Designing a small binder for an actinomycete DNA primase

The target is a DNA primase from Actinomycetes, or possibly one domain of it. Primases make the short primers on which DNA replication begins.

Target sequence: MRECGYCGKSIVYKNAQARFCSDKCRNYDRRRQQRNPIPAEITKRDRWVRWNAAKVPLTASGSTASSTNPATWTTYAGATASTAGVGIGYVLGDGIGCIDLDHCLLDGKPNQEALTFLEAYPRHYIEVSPSGDGLHILGTAEAAVGRRYTANGLHIERYSTGRYITVTGNVYQHGELLPL

The binder is a 67-residue helical miniprotein.

Starting binder sequence: NKLRQKILQIQYSPAYDKAVALAKRINMIEIEKSPGDKEADELIAILRKQHKATKEQVEALRQALAQ

Structure prediction before any mutation:
């Protein structure tokens, strides 16, 4: 069923390209994304961890967490309120995955190979990695073994289970969780 | 706001969707192919030509909407 991206009202009566029932809802969604750009679909899932400077995942209380042990995960609100470690992360799974482009930014600008690769993801949520030189493309994906590639000089990683990914909220591209 | 609406109209047009689908198909073939796979390389070349032509259609739409 097709629904407005903000209020949830049916939009089956609108053309296939419509994502909102009205300009009002479109503007509210834009303002909501400016306040918290991280898609609600993952902030509503209870798969959140903290992480320390060595990238070790942590529980909200600061103990070691595991990307394969749900008892060590918390809510988005709990991870955000925690001061353990240096940031929050999301444990990939439940239909959510990530493409990680490493070392593709110089002063926040993608190299040409990254720009070409990103042409496949124009509506996806994309954020800058904690180091400032990589990109995380978040979206939907079936569970699969994590894989690493080099293609056209890009270092690409794809994960959809068994791993957490850092989540910075430092937006490169506002967007949605769409198929990867 | 009118500019934002036009950008969204371009981003959800059939030509734009085709360009995105071609870019994704090219990315996936490049990721999955074995080194030296001549058939994959030939397919990528064909798809890149189609992708370039489709991007030109998207640019034509953008210019038409700017009138």
């Amino acid at each position: 069923m097709r629904e407005c991206g903000y209020c949830g009202k049916s939009i089956v009566y609108k053309n296939a390209q419509a994502r909102f029932c009205s300009d009002k809802c479109r503007n509210y969604d834009r303002r909501r994304q400016q306040r918290n750009p991280i898609p609600a679909e993952i902030t509503k899932r209870d798969r959140w961890v903290r992480w320390n400077a060595a990238k070790v995942p942590l529980t909200a209380s600061g103990s070691t967490a595991s990307s394969t042990n749900p008892a060590t995960w918390t809510t988005y609100a709990g991870a955000t309120a925690s001061t353990a470690g240096v940031g929050i992360g999301y444990v990939l799974g439940d239909g959510i995955g990530c493409i990680d482009l490493d070392h593709c930014l110089l002063d926040g600008k993608p190299n040409q190979e990254a720009l070409t690769f990103l042409e496949a993801y124009p509506r996806h949520y994309i954020e800058v990695s904690p180091s400032g030189d990589g990109l995380h493309i978040l979206g939907t994906a079936e569970a699969a073994v994590g894989r690493r590639y080099t293609a056209n000089g890009l270092h690409i990683e794809r994960y959809s289970t068994g791993r957490y990914i850092t989540v910075t909220g430092n937006v490169y591209q506002h967007g949605e969780l769409l198929p990867l | 706001n009118k500019l934002r609406q036009k950008i969204l109209q371009i981003q959800y047009s059939p030509a734009y969707d085709k360009a995105v689908a071609l870019a994704k198909r090219i990315n996936m073939i490049e990721i999955e192919k074995s080194p030296g796979d001549k058939e994959a390389d030939e397919l990528i070349a064909i798809l890149r030509k189609q992708h370039k032509a489709t991007k030109e259609q998207v640019e034509a739409l953008r210019q038409a909407l700017a009138q």

The site on the target includes a helix bearing Phe117, Glu119 and Ala120, the following loop with Pro122 and Arg123, a region of strands and loop around Tyr149 and Asn152, and the chain end at Pro179 and Leu180. The binder lays its first helix along this surface, and its second helix reaches Glu119. All structures and outcomes here are predictions, with no affinity measurements behind them. Each variant is made from, and compared with, the best design so far, called the baseline.

1. Q: Binder Tyr16, in the first helix, rests against target Pro122. What does Tyr16Phe do? A: Predicted binding is much weaker, and the baseline stays. The variant has no reliable modelled placement on the target. Phenylalanine keeps the ring and lacks only the hydroxyl, so the known contact does not explain such a large loss.

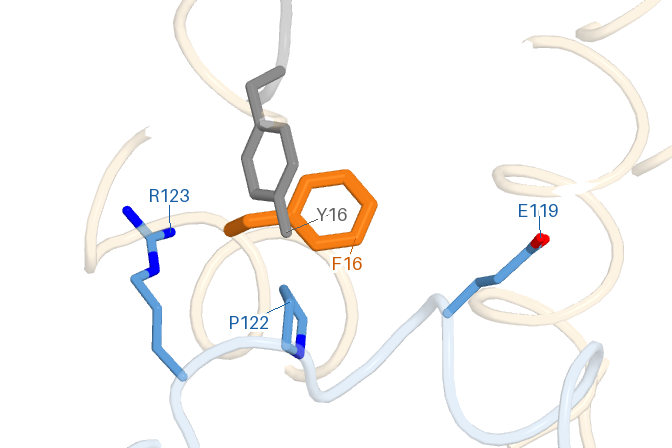
Tyr16Phe beside target Glu119, Pro122 and Arg123, with the old side chain gray, the new one orange and target residues blue. Only one of the repeated predictions is pictured each time, with dashes for its possible hydrogen bonds; the text follows the consensus of the predictions, so the two can differ.

2. Q: What if the ring against target Pro122 gives way to a small amide, in binder Tyr16Asn? A: The replacement is computed to be unfavorable and is not kept. Asn16 makes no lasting contact with the target. Binder His51 now lies against target Glu119, but binder Lys24 loses its hydrogen bond to the backbone of target Leu180. Asparagine is probably too short and polar to cover the proline, though this leaves open why phenylalanine fares worse.

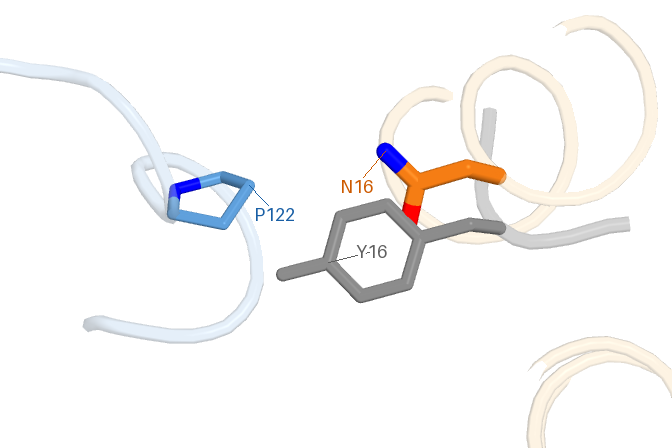
Tyr16Asn near target Pro122.

3. Q: Binder Tyr12, one turn earlier in the helix, leans on target Arg123. How does Tyr12Gln fare? A: Predicted binding is far weaker, so the starting design remains the baseline. No dependable complex emerges. An aromatic ring can offer a broad face to an arginine side chain, and losing that support may matter in this sequence.

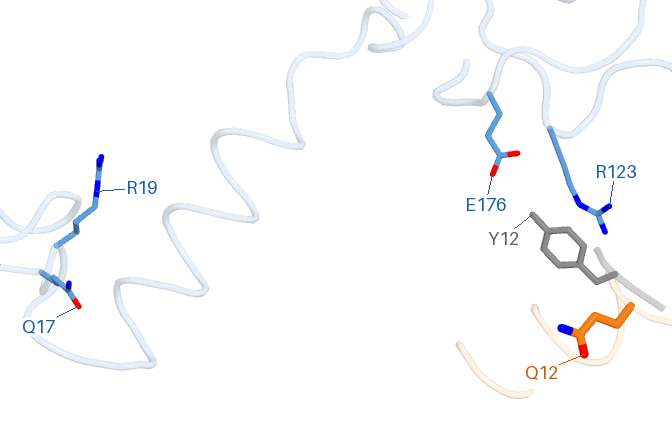
Tyr12Gln with target Gln17, Arg19, Arg123 and Glu176.

4. Q: Binder Gln11 hydrogen bonds through its backbone to target Arg123. What follows from Gln11Tyr? A: This is computed to be highly unfavorable and is dropped. The binder's position becomes uncertain. Tyrosine has the same backbone groups, so any harm is presumably indirect, perhaps from crowding by the ring.

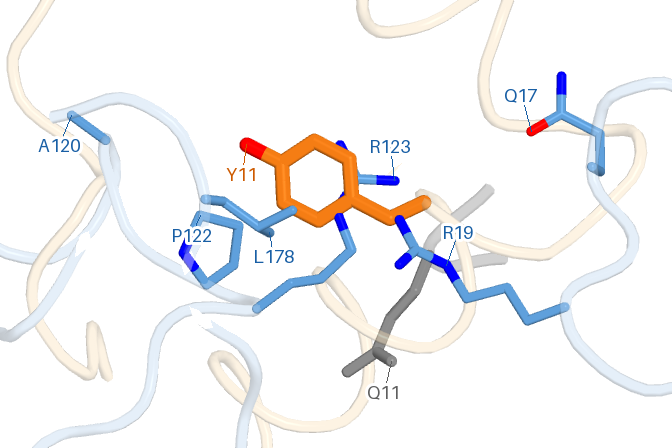
Gln11Tyr with target residues including Gln17, Pro122 and Arg123.

5. Q: Binder Tyr12 lies on target Arg123, binder Asp17 forms a salt bridge with that arginine, and Lys55 in the second helix forms one with target Glu119. What do Tyr12Lys, Asp17Trp and Lys55Tyr do together? A: Predicted binding is much weaker, and none is kept. The model finds no convincing arrangement. Removing the charge pairs while placing a positive lysine near the arginine is a plausible cause, but the replacements cannot be judged separately.

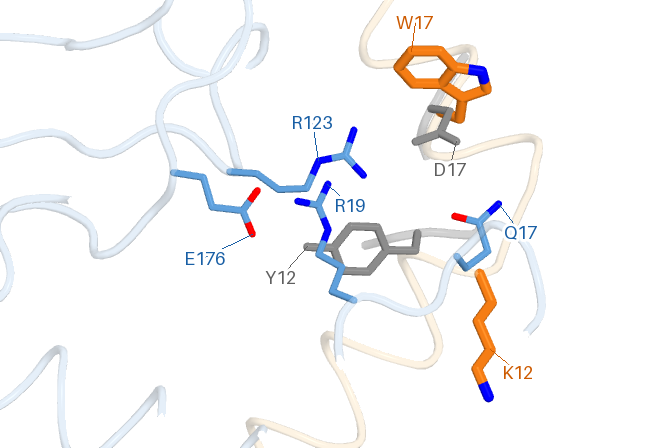
Asp17Trp and Tyr12Lys with target Gln17, Arg19, Arg123 and Glu176.

6. Q: In the first helix, binder Gln5 has no regular target partner, while Glu30 hydrogen bonds to target Asn152. What is the effect of Gln5Asp with Glu30Tyr? A: The pair is computed to be very unfavorable, leaving the baseline unchanged. There is no trustworthy complex to inspect. Tyrosine may be unable to reproduce the glutamate's hydrogen bond, although aspartate, a poor helix former, could also contribute.

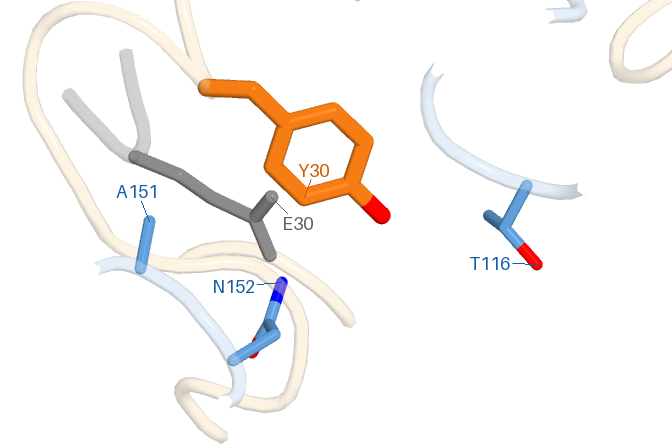
Glu30Tyr with target Thr116, Ala151 and Asn152.

7. Q: Suppose binder Tyr12, against target Arg123, and Glu30, bonded to target Asn152, both become nonpolar. How do Tyr12Ile and Glu30Phe fare? A: Predicted binding is far weaker, and both are discarded. The binder finds no settled position. Phenylalanine cannot take over the side-chain hydrogen bond and isoleucine lacks a flat ring, so either replacement could be responsible.

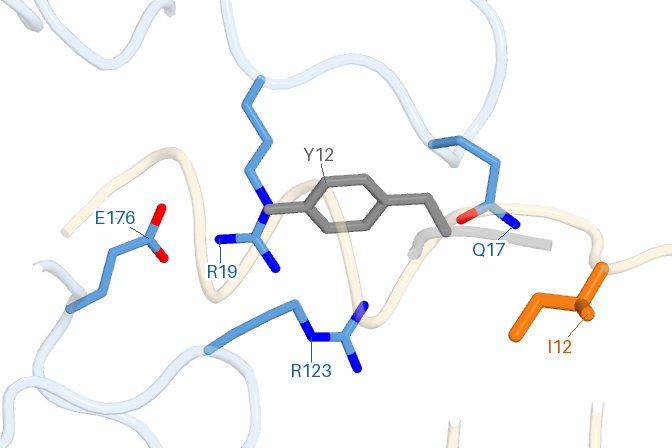
Tyr12Ile with target Gln17, Arg19, Arg123 and Glu176.

8. Q: Binder Gln5, near the start of the first helix, makes no persistent contact with the target. What does Gln5Lys do? A: Predicted binding is stronger, and this variant becomes the baseline. Lys5 makes no persistent contact either, so the contacts do not account for the gain. An effect on the helix or on overall charge is possible.

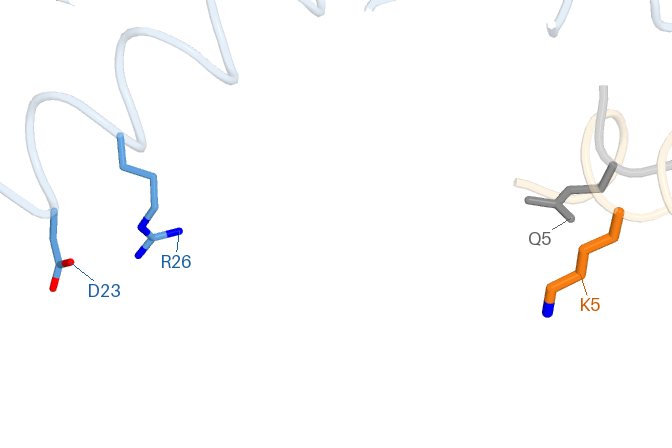
Gln5Lys with target Asp23 and Arg26.

9. Q: In this baseline, binder Tyr16 touches target Pro122 and Arg123, and Ile31, farther along the same helix, sits on target Tyr149 and Ile156. What comes of Tyr16Phe with Ile31Leu? A: The combination is computed to be favorable, and both replacements join Lys5 in the baseline. Phe16 keeps the tyrosine's partners. Leu31 lies against target Arg147, Tyr149 and Arg158, and its backbone hydrogen bonds to Arg147. Binder Glu30 also gains contact with target Ala151, and binder His51 hydrogen bonds to target Glu119. Leucine branches farther from the backbone than isoleucine, which may suit both the helix and this strand surface. It is not tested alone, however, and the contrast with variant 1 suggests that the effect of Phe16 depends on the surrounding sequence.

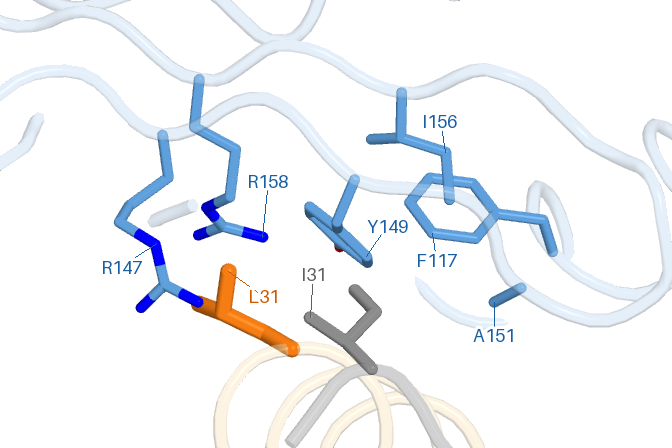
Ile31Leu with target residues including Arg147, Tyr149, Ile156 and Arg158.

10. Q: Binder Glu30 now touches target Ala151 as well as hydrogen bonding to Asn152. What happens with Glu30Leu? A: Predicted binding is much weaker, so glutamate stays. No reliable binding geometry is found. Leucine could in principle cover an alanine, but its side chain cannot hydrogen bond. This single replacement suggests that the polar, charged end of Glu30 matters, in keeping with variants 6 and 7.

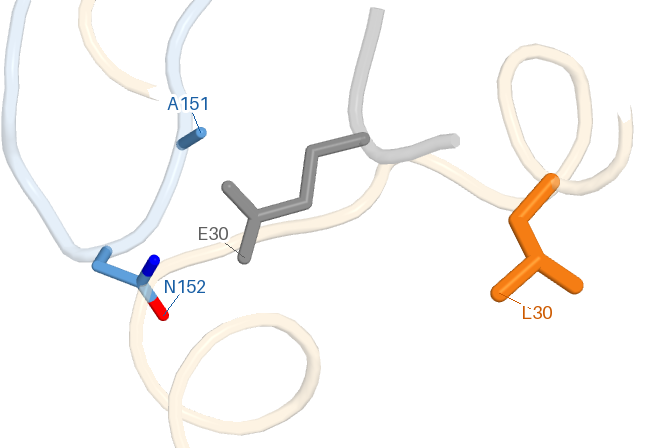
Glu30Leu beside target Ala151 and Asn152.

11. Q: The backbone of binder Gln11 bonds to target Arg123, and binder Glu30 meets target Ala151 and Asn152. What do Gln11His and Glu30His give? A: They are computed to be strongly unfavorable and are set aside. The modelled placement is unreliable. Histidine can hydrogen bond, but it differs from glutamate in shape and lacks the negative charge. Polarity alone may not suffice at position 30, though His11 could equally be the cause.

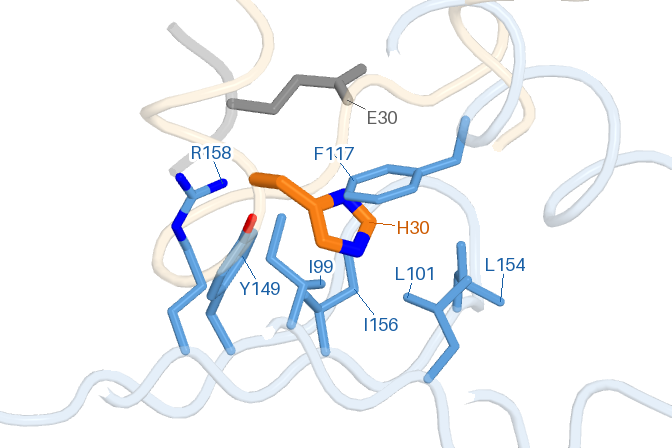
Glu30His with target residues including Phe117, Tyr149, Ile156 and Arg158.

12. Q: Binder Ala23 fits against target Glu119 and Ala120, while Arg48 in the second helix only grazes target Thr116 and Asn152. How do Ala23Ile and Arg48Gln fare? A: Predicted binding is far weaker, and the baseline holds. The variant has no well-defined place on the target. A branched isoleucine may not fit where the helices approach closely, but the lost arginine cannot be ruled out.

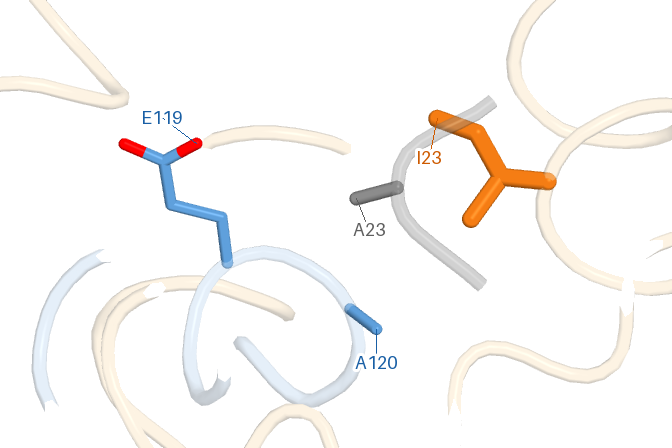
Ala23Ile beside target Glu119 and Ala120.

13. Q: Binder Gln11 makes its backbone bond to target Arg123, Val20 covers target Ala120 and Pro122, and Asn27 rests on target Phe117 and hydrogen bonds to its backbone. What results from Gln11Asp, Val20Tyr and Asn27Phe? A: The set is computed to be very unfavorable and is not carried forward. No credible complex is obtained. Large rings may crowd the middle of the interface, and Phe27 lacks the hydrogen-bonding amide. The share of each replacement is unknown.

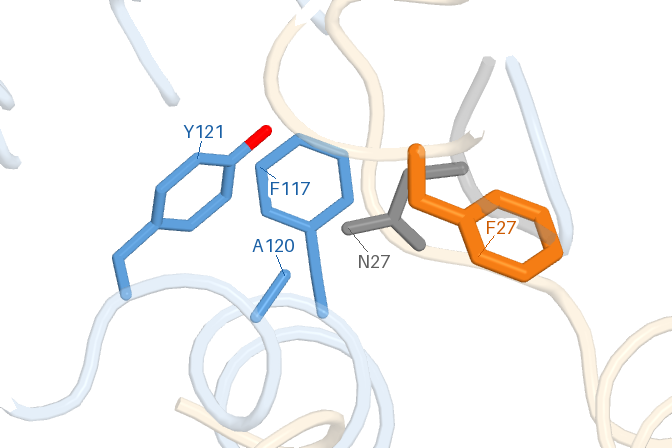
Asn27Phe with target Phe117, Ala120 and Tyr121.

14. Q: Binder Asp17 pairs with target Arg123, Met28 brushes target Arg158, and Arg48 is in marginal contact with target Thr116 and Asn152. What about Asp17Glu, Met28Phe and Arg48Gln? A: Predicted binding is much weaker, and the baseline is retained. The binder's placement is again uncertain. The longer glutamate might misalign the salt bridge, or the ring might fit poorly. Arg48Gln also appears in variant 12, so Arg48 could matter more than its light contacts imply.

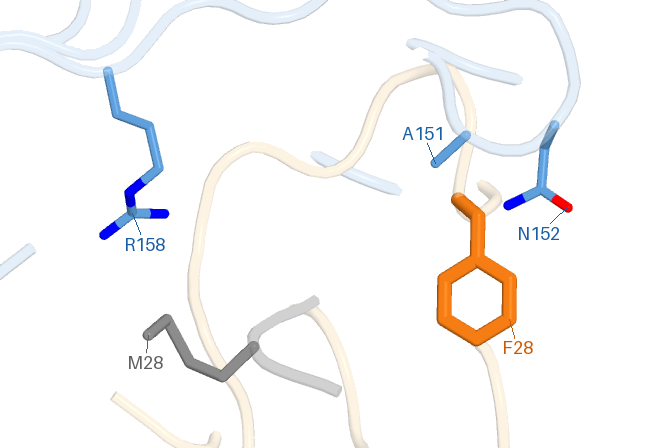
Met28Phe with target Ala151, Asn152 and Arg158.

15. Q: Binder Lys5 and Pro14, both in the first helix, have no lasting target contacts, while Tyr12 leans on target Arg123. What do Lys5Gln, Tyr12Gln and Pro14Ala do together? A: Predicted binding is stronger, and the variant becomes the baseline, with position 5 back to glutamine. Gln5 and Ala14 make no steady contacts, Gln12 only skims target Gln17, and binder Gln11 loses its backbone bond to Arg123. These contacts do not explain the gain. Replacing proline restores a backbone NH and may let the helix settle differently, but no variant isolates this. Gln12, computed to be highly unfavorable in variant 3, is evidently tolerated in this setting.

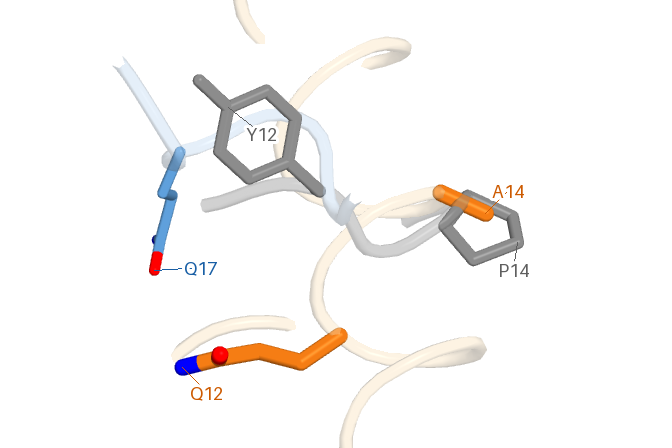
Tyr12Gln and Pro14Ala with target Gln17.

Variant 15 is the best design overall. It differs from the start by Tyr12Gln, Pro14Ala, Tyr16Phe and Ile31Leu. Its predicted binding is much stronger than that of the starting design, and its interface is modelled with confidence.

Final binder sequence: NKLRQKILQIQQSAAFDKAVALAKRINMIELEKSPGDKEADELIAILRKQHKATKEQVEALRQALAQ

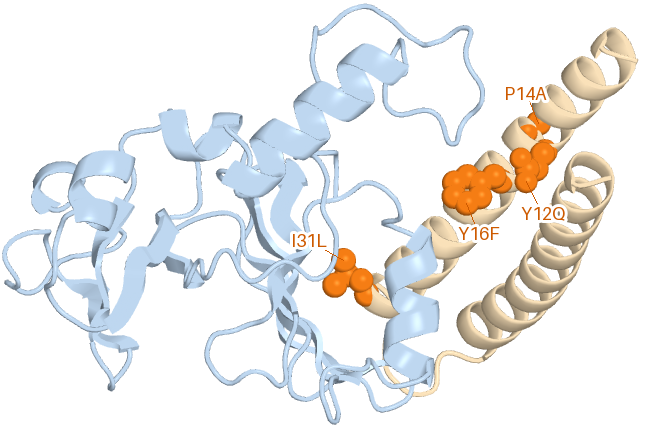
The whole final complex, with the target pale blue, the binder pale orange and side chains that differ from the start as orange spheres.

For this target, the predictions favor a helix with compact side chains at its center: binder Val20 over target Ala120 and Pro122, Ala23 against Glu119 and Ala120, and Asn27 bonded to the backbone of Phe117. Nonpolar groups flank them, with a ring at binder position 16 on target Ala16 and Pro122, and Leu31 on target Arg147 and Tyr149. Binder Ser13 adds contact with target Asn15 and Ala16.

The favored design also matches the site's polar groups. Binder Asp17 pairs with target Arg123, Lys24 bonds to the backbone of target Pro179 and Leu180, Glu30 bonds to target Asn152, and His51 and Lys55 meet target Glu119. Several of these roles rest on modelled contacts rather than single replacements.

The predictions most directly argue against leucine at binder position 30, asparagine at 16 and tyrosine at 11. Rings at 30, bulkier residues at 20, 23 and 27, and loss of the salt bridges or Arg48 also look risky, though they are tested only in combination. Phe16 and Gln12 are each computed to be unfavorable alone yet belong to the best design, so the predictions favor keeping them together with Ala14 and Leu31.